Designing a nanobody against a Geobacteraceae protein

The target is a carboxypeptidase regulatory-like domain-containing protein from Geobacteraceae.

Target sequence, possibly a single domain: MSEWEITRHQVAIAGKVTDSTTGRPLPGARISVSGLWDTLELNAALDGHFHVLDLENGTYHVEASMPGSGYGTGIKQVTITRNSEGKIQMAVAELQLACVH

Starting nanobody, numbered sequentially rather than by an antibody scheme: QVQLVESGGGSAQPGGSLRLSCAVSGSISGLQVMGWFRQAPGKQRELVARIKKKNGKKNYADSVKGRFTISRDNGWNTVYLQSNSLKPEDSAVYYCNVAKLDYDEAKITQYWGQGTQVTVSS

Modelled complex:
């Protein structure tokens, strides 16, 4: 890999999905990140974390679910901004899912 | 990695048309969304048009609806913006953008082109 391929990427959303009662991470949780125009889809890692890099400024809705698992949905709204130097003000999206019987 | 190169910018008279192209090089595996943004001097970058790979759905900013059309080739190696009925307020640097899921599935990265200038005379 050449040096010109080293790209600076900035974390816009740093997220984690956990069980609301136990605090345990929920591996593979389905994540949907929706702006006015964008819906991006990914899954939480084994430790429950997920990341979205280099988002444009704006308001986003982050939804987490565990289809077929008895968990409810978690939703959080985050706003992405950049300072005068162009650095993203990283948003933290901690989503706690409640087990529904 | 993905690299994006825009082309087709330039000068137009009011009421004219320009066709912007974005060539996508590199792996398109995990690609979810492609789109066009624009930024005029002193303004924030704004979304112009977007197309979702999963279902082909297109979305447009209200300011360009009915005048601009986003499209792509069958392989998703090129995305286009047909910009008709141009107005002076459409003058901006236009950027191509893609959002791509990384192979570990827990990270999405957006990629941006260098931009192409569109200038519509007043």
């Amino acid at each position: 890999m050449s040096e010109w391929e080293i790209t600076r990427h900035q974390v816009a959303i740093a997220g984690k999905v956990t069980d609301s009662t136990t605090g345990r991470p929920l591996p593979g949780a389905r994540i949907s990140v929706s702006g006015l125009w964008d819906t991006l889809e990914l899954n939480a890692a084994l430790d429950g974390h997920f990341h979205v890099l280099d988002l444009e400024n704006g308001t986003y809705h982050v939804e987490a679910s565990m289809p077929g698992s008895g968990y409810g949905t978690g939703i959080k709204q985050v706003t992405i901004t950049r300072n005068s130097e162009g650095k993203i003000q990283m948003a933290v999206a901690e989503l706690q899912l409640a087990c529904v019987h | 990695q993905v690299q994006l190169v825009e082309s087709g910018g330039g000068s137009a008279q009011p009421g004219g048309s320009l066709r912007l192209s974005c060539a996508v090089s590199g792996s398109i595996s995990g690609l979810q969304v492609m789109g066009w943004f624009r930024q005029a001097p002193g303004k924030q970058r704004e979304l112009v048009a977007r197309i979702k790979k999963k279902n082909g759905k297109k979305n447009y900013a209200d300011s360009v609806k009915g005048r601009f059309t986003i499209s792509r080739d069958n392989g998703w190696n090129t995305v286009y913006l047909q910009s008709n009925s141009l107005k002076p307020e459409d003058s901006a640097v236009y950027y191509c953008n893609v959002a791509k899921l990384d192979y570990d599935e827990a990270k999405i990265t957006q990629y941006w082109g260098q931009g192409t200038q569109v200038t519509v005379s007043s």

All structures and binding effects here are computed predictions, not experimental measurements.

1. The first variant is R50N/A106V. In the binder's CDR2, R50 forms a salt bridge with target D38, while A106 in CDR3 rests on target A45 and pairs backbones with H51. The modelled interface deteriorates. V106 keeps those contacts and adds target N43, but N50 only grazes W37 and D38. The lost salt bridge is the likelier cause, though neither mutation is tested alone.

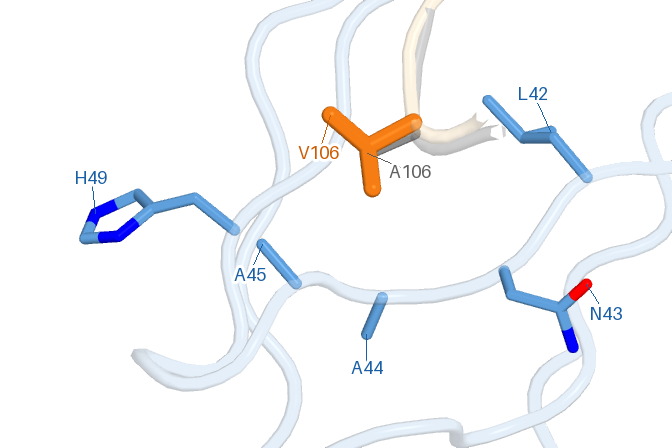
A106V near target N43, A44 and A45, with the old side chain gray, the new one orange and target residues blue. Each close-up shows one of several predicted models, with close polar atoms joined by dashes; the text goes by what most predictions agree on, which may be fewer bonds.

2. E105Q/I108F changes two CDR3 residues. E105 makes a backbone hydrogen bond with target N43, and I108 lies against target L40, E41 and L42 while pairing backbones with H51 and L53. A large deterioration follows. Q105 loses its bond, and F108 keeps the pairing but trades target E41 and L42 for V52. The ring may fit this leucine-lined surface poorly, although either change could be responsible.

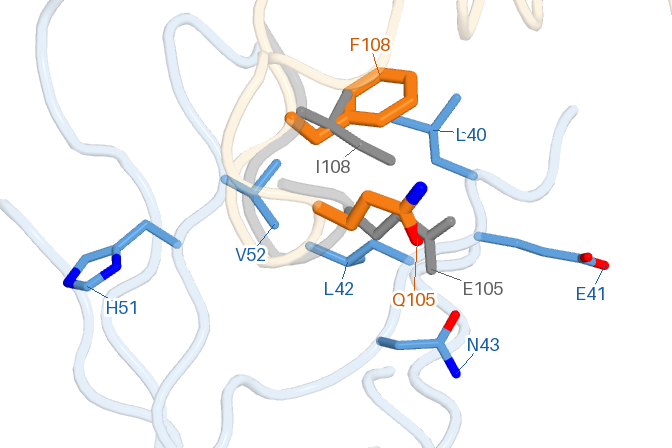
E105Q/I108F with target L40, L42, N43 and V52.

3. Q32N shortens a CDR1 side chain that hydrogen-bonds to the backbone of target E41. The interface deteriorates in the model, so the starting sequence remains the working design. N32 finds no stable partner, and binder K52 loses its bond to target T39. Asparagine probably cannot carry its amide far enough.

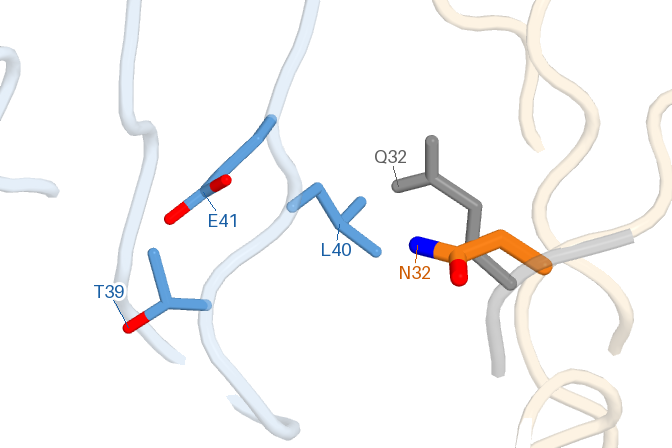
Q32N beside target T39, L40 and E41.

4. L101Y replaces a CDR3 leucine resting on target L42. The modelled interface improves, and the mutation enters the working design. Y101 keeps that contact and adds a hydrogen bond to the backbone of target N43, while framework R45 gains a salt bridge with target E56. Retained hydrophobic packing with small adjustments around it may explain the gain.

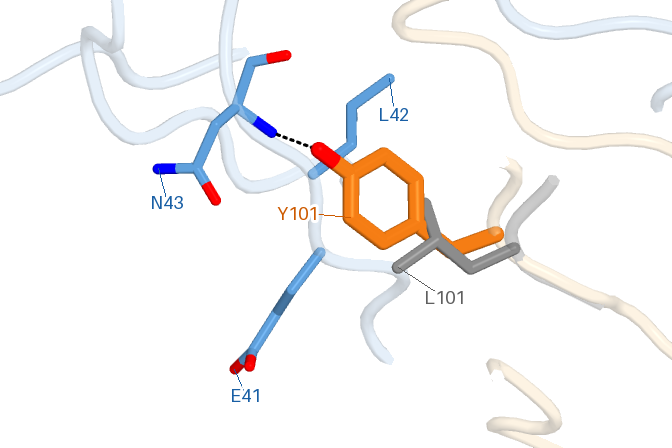
L101Y beside target E41, L42 and N43.

5. A106G/T109A trims two CDR3 side chains: A106, now touching target A44 and A45, and T109, touching target H9 and L53. The modelled interface deteriorates sharply. G106 retains only its backbone bond with target H51, and A109 touches only L53. Lost packing and glycine's flexibility are both plausible causes.

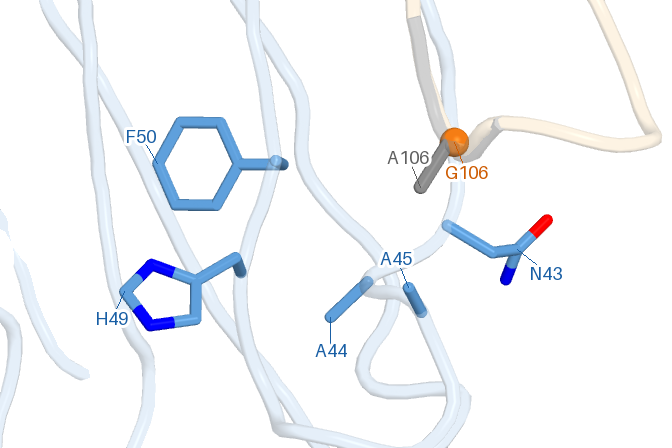
A106G near target A44, A45 and F50.

6. N59S/I108K alters CDR2's N59, which leans on target W37, and I108, now among target L40, L42 and V52. The deterioration is large. The variant cannot be placed reliably on the target, so its contacts are unknown. Burying a charge among hydrophobic residues would probably be costly, though N59S may contribute.

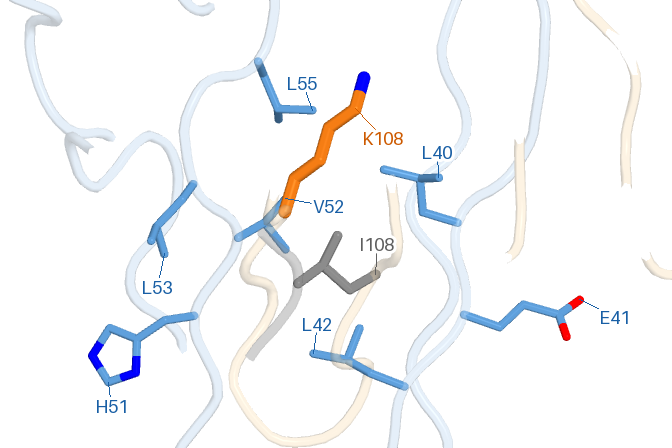
I108K laid onto the earlier design's pose, near target L40, L42 and V52.

7. In K52N/K107T, the first lysine, in CDR2, bonds to the backbone of target T39, and the second, in CDR3, lies on target H51 and L53. The modelled interface improves, and both mutations are carried forward. N52 touches and hydrogen-bonds to target D38, while T107 keeps the lysine's partners. The new bond could help, as could threonine's preference for an extended backbone beside a target strand.

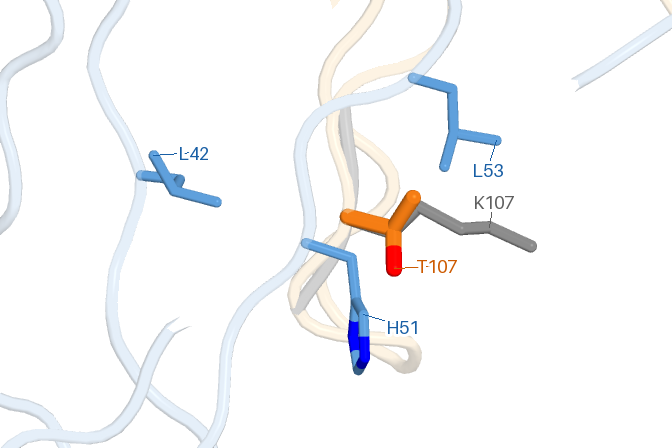
K107T with target L42, H51 and L53.

8. Q110N shortens a CDR3 residue that at this stage touches only target D54. The result is an improved modelled interface, and N110 joins the working design. It pairs backbones with target L53, also bonds to that backbone through its side chain, and contacts D54 and L55. Framework W112 gains a bond to the backbone of target D54. The shorter amide seems to let this stretch settle against the target.

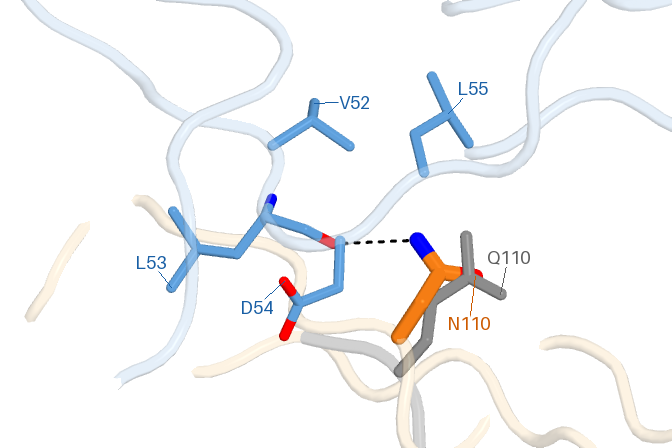
Q110N beside target L53, D54 and L55.

9. Q32E/I108T changes the glutamine bonded to the backbone of target E41 and the isoleucine against target L40, L42 and V52. The modelled interface deteriorates greatly. E32 keeps its bond and adds packing, whereas T108 keeps only its backbone pairing, and binder A99 leaves target L40. Lost hydrophobic contact is a likely cause, but a new negative charge near target E41 could also hurt.

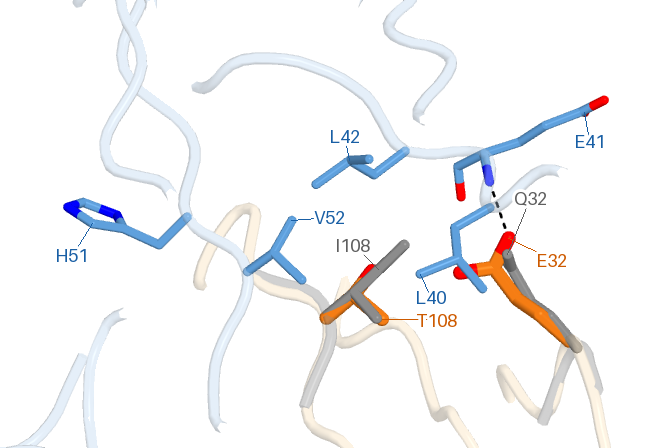
Q32E/I108T with target L40, E41, L42 and V52.

10. T109A, now on its own, trims the threonine touching target H9 and L53. The modelled interface is essentially unchanged, and the working design keeps T109. A109 loses H9, while binder F37, L47 and R50 pick up target L36. This tolerance suggests that A106G drove the result of variant 5, although the background has since changed.

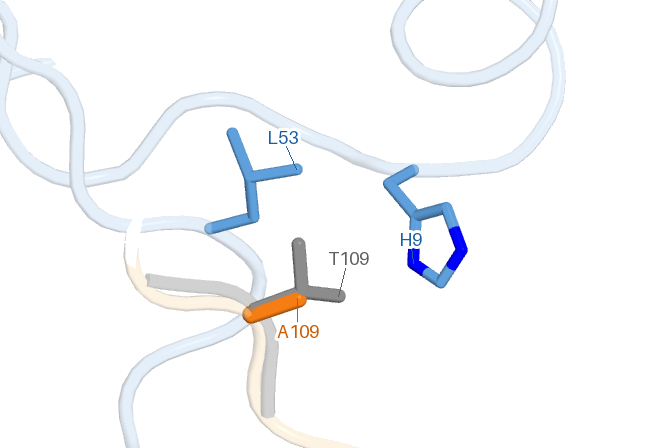
T109A with target H9 and L53.

11. T107Y/N110R enlarges T107, which lies on target H51 and L53, and N110, which bonds to target L53 and touches D54 and L55. The model shows a severe deterioration. Y107 keeps the same partners. R110 gains a salt bridge with target D38 and a bond to H9 but loses the bonds to L53, and binder W112 and A99 lose their links to target D54 and L40, respectively. The new charge pair apparently cannot offset the disturbed fit.

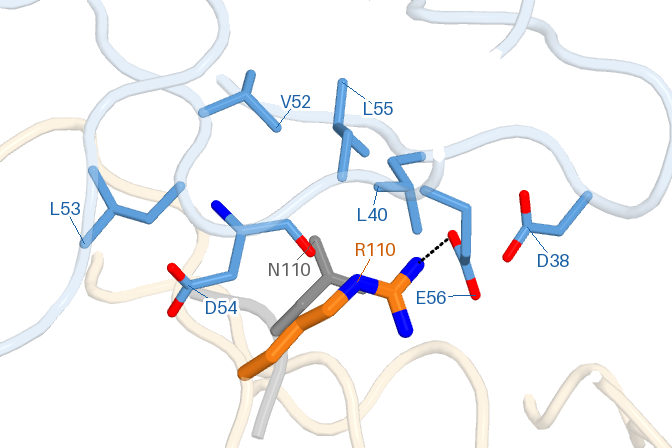
N110R with target D38, L53, D54 and L55.

12. T107Y/N110F puts aromatic rings at the same two positions, along target H51 and L53 to L55. Here the modelled interface deteriorates steeply. Y107 touches target M1 and H51. F110 keeps the backbone pairing and reaches target L40, but cannot make asparagine's side-chain bond, and the same W112 and A99 contacts disappear. Bulk at 110 may be the problem, but T107Y is present in both variants and remains a suspect.

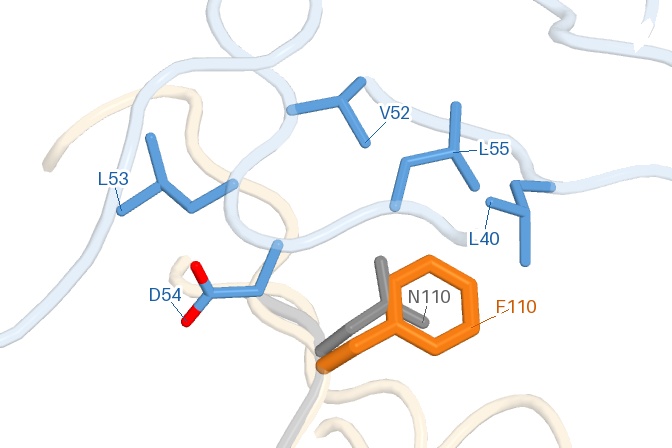
N110F with target L40, L53, D54 and L55.

13. Y101V/I108F changes two residues that meet target L42, with Y101 also bonding to target N43 and I108 touching L40 and V52. The modelled interface is much poorer. V101 holds L42 without the hydrogen bond, and F108 again loses L42. Together with variant 2, this suggests that position 108 needs a particular shape as well as hydrophobicity.

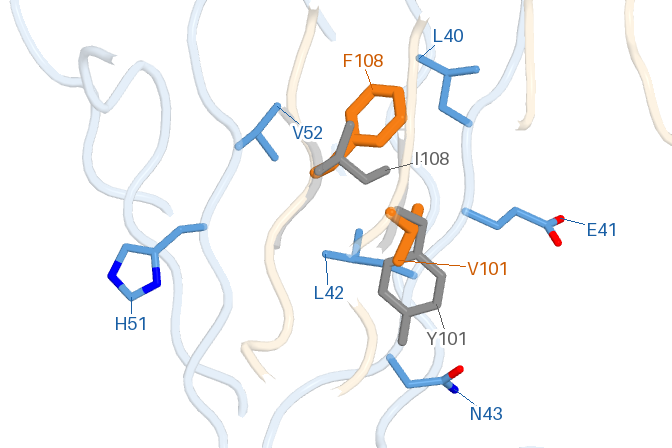
Y101V/I108F with target L40, L42, N43 and V52.

14. Y101A/I108T shrinks both of these partners of target L42. The predicted outcome is a major deterioration. A101 merely brushes target E41, and T108 retains only its backbone bonds. Uncovering the target's hydrophobic patch is the probable cost.

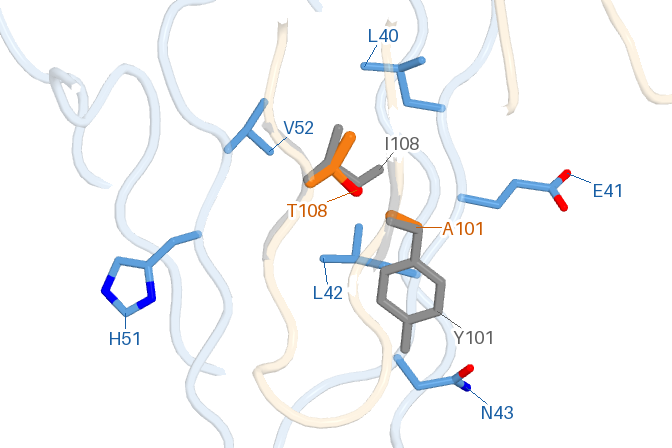
Y101A/I108T with target L40, E41, L42 and V52.

15. Y101I replaces only the tyrosine that lies on target L42 and bonds to N43. The modelled interface holds about level, and Y101 stays. I101 keeps the packing without the bond, while contacts with target L36 appear elsewhere. The bond therefore seems dispensable, and the contacts do not clearly explain why isoleucine matches tyrosine when leucine, in an earlier background, falls short.

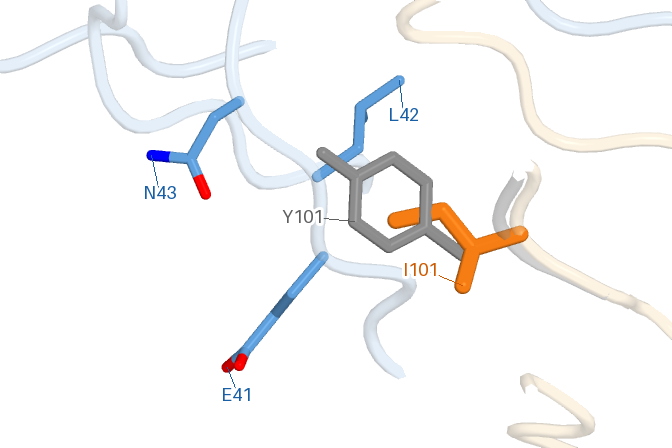
Y101I beside target E41, L42 and N43.

16. T107R/N110Q lengthens the threonine on target H51 and L53 and the asparagine bonded to target L53. The modelled interface deteriorates. R107 keeps both partners, but Q110 touches only target D54, and binder W112 loses its bond. This mirrors variant 8, so the return to glutamine probably accounts for at least part of the loss.

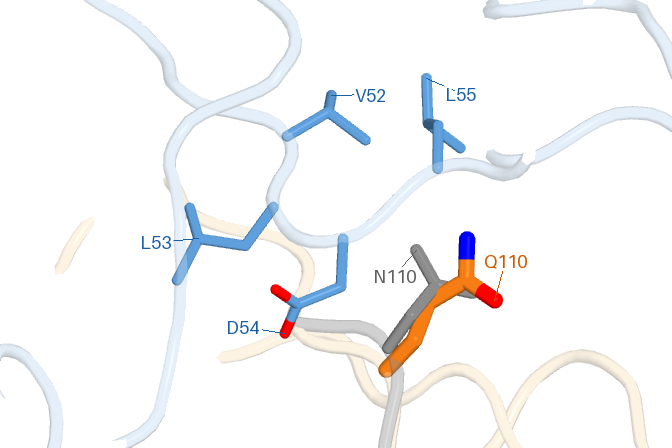
N110Q beside target L53, D54 and L55.

The best design is variant 8, which carries K52N/L101Y/K107T/Q110N. Its modelled interface is greatly improved over the start and is predicted with confidence.

Final sequence: QVQLVESGGGSAQPGGSLRLSCAVSGSISGLQVMGWFRQAPGKQRELVARINKKNGKKNYADSVKGRFTISRDNGWNTVYLQSNSLKPEDSAVYYCNVAKYDYDEATITNYWGQGTQVTVSS

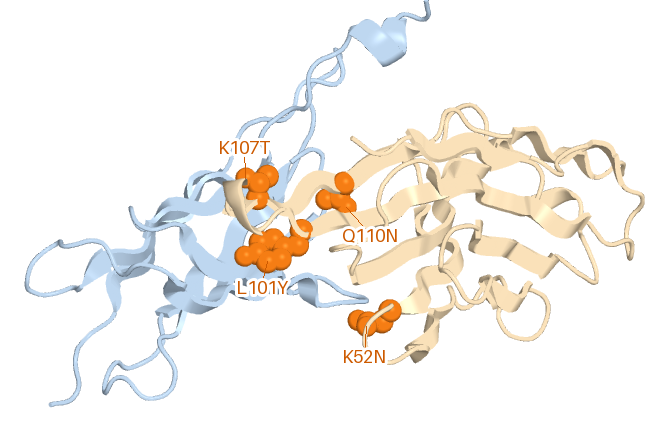
The final complex, with the target pale blue, the binder pale orange and the side chains of K52N/L101Y/K107T/Q110N as orange spheres.

The predictions favor a CDR3 that runs alongside the target's H51 to L53 strand, pairing backbones through binder positions 106, 108 and 110. At 108 they favor isoleucine, which covers target L40, L42 and V52. At 110 they favor the short amide of asparagine, and at 101 tyrosine or isoleucine against target L42. Alanine suits 106, while 109 accepts threonine or alanine. Outside CDR3, the favored binder reaches the backbone of target E41 with Q32 and meets target D38 and E56 with R50 and R45, respectively. Binder N52 and T107 are supported only as a pair.

The predictions disfavor shortening Q32 to asparagine. They also argue against aromatic, charged or small polar residues at 108, glycine at 106, bulky residues at 107 and 110 together, and loss of the R50 salt bridge, although each of these warnings rests on variants with two mutations.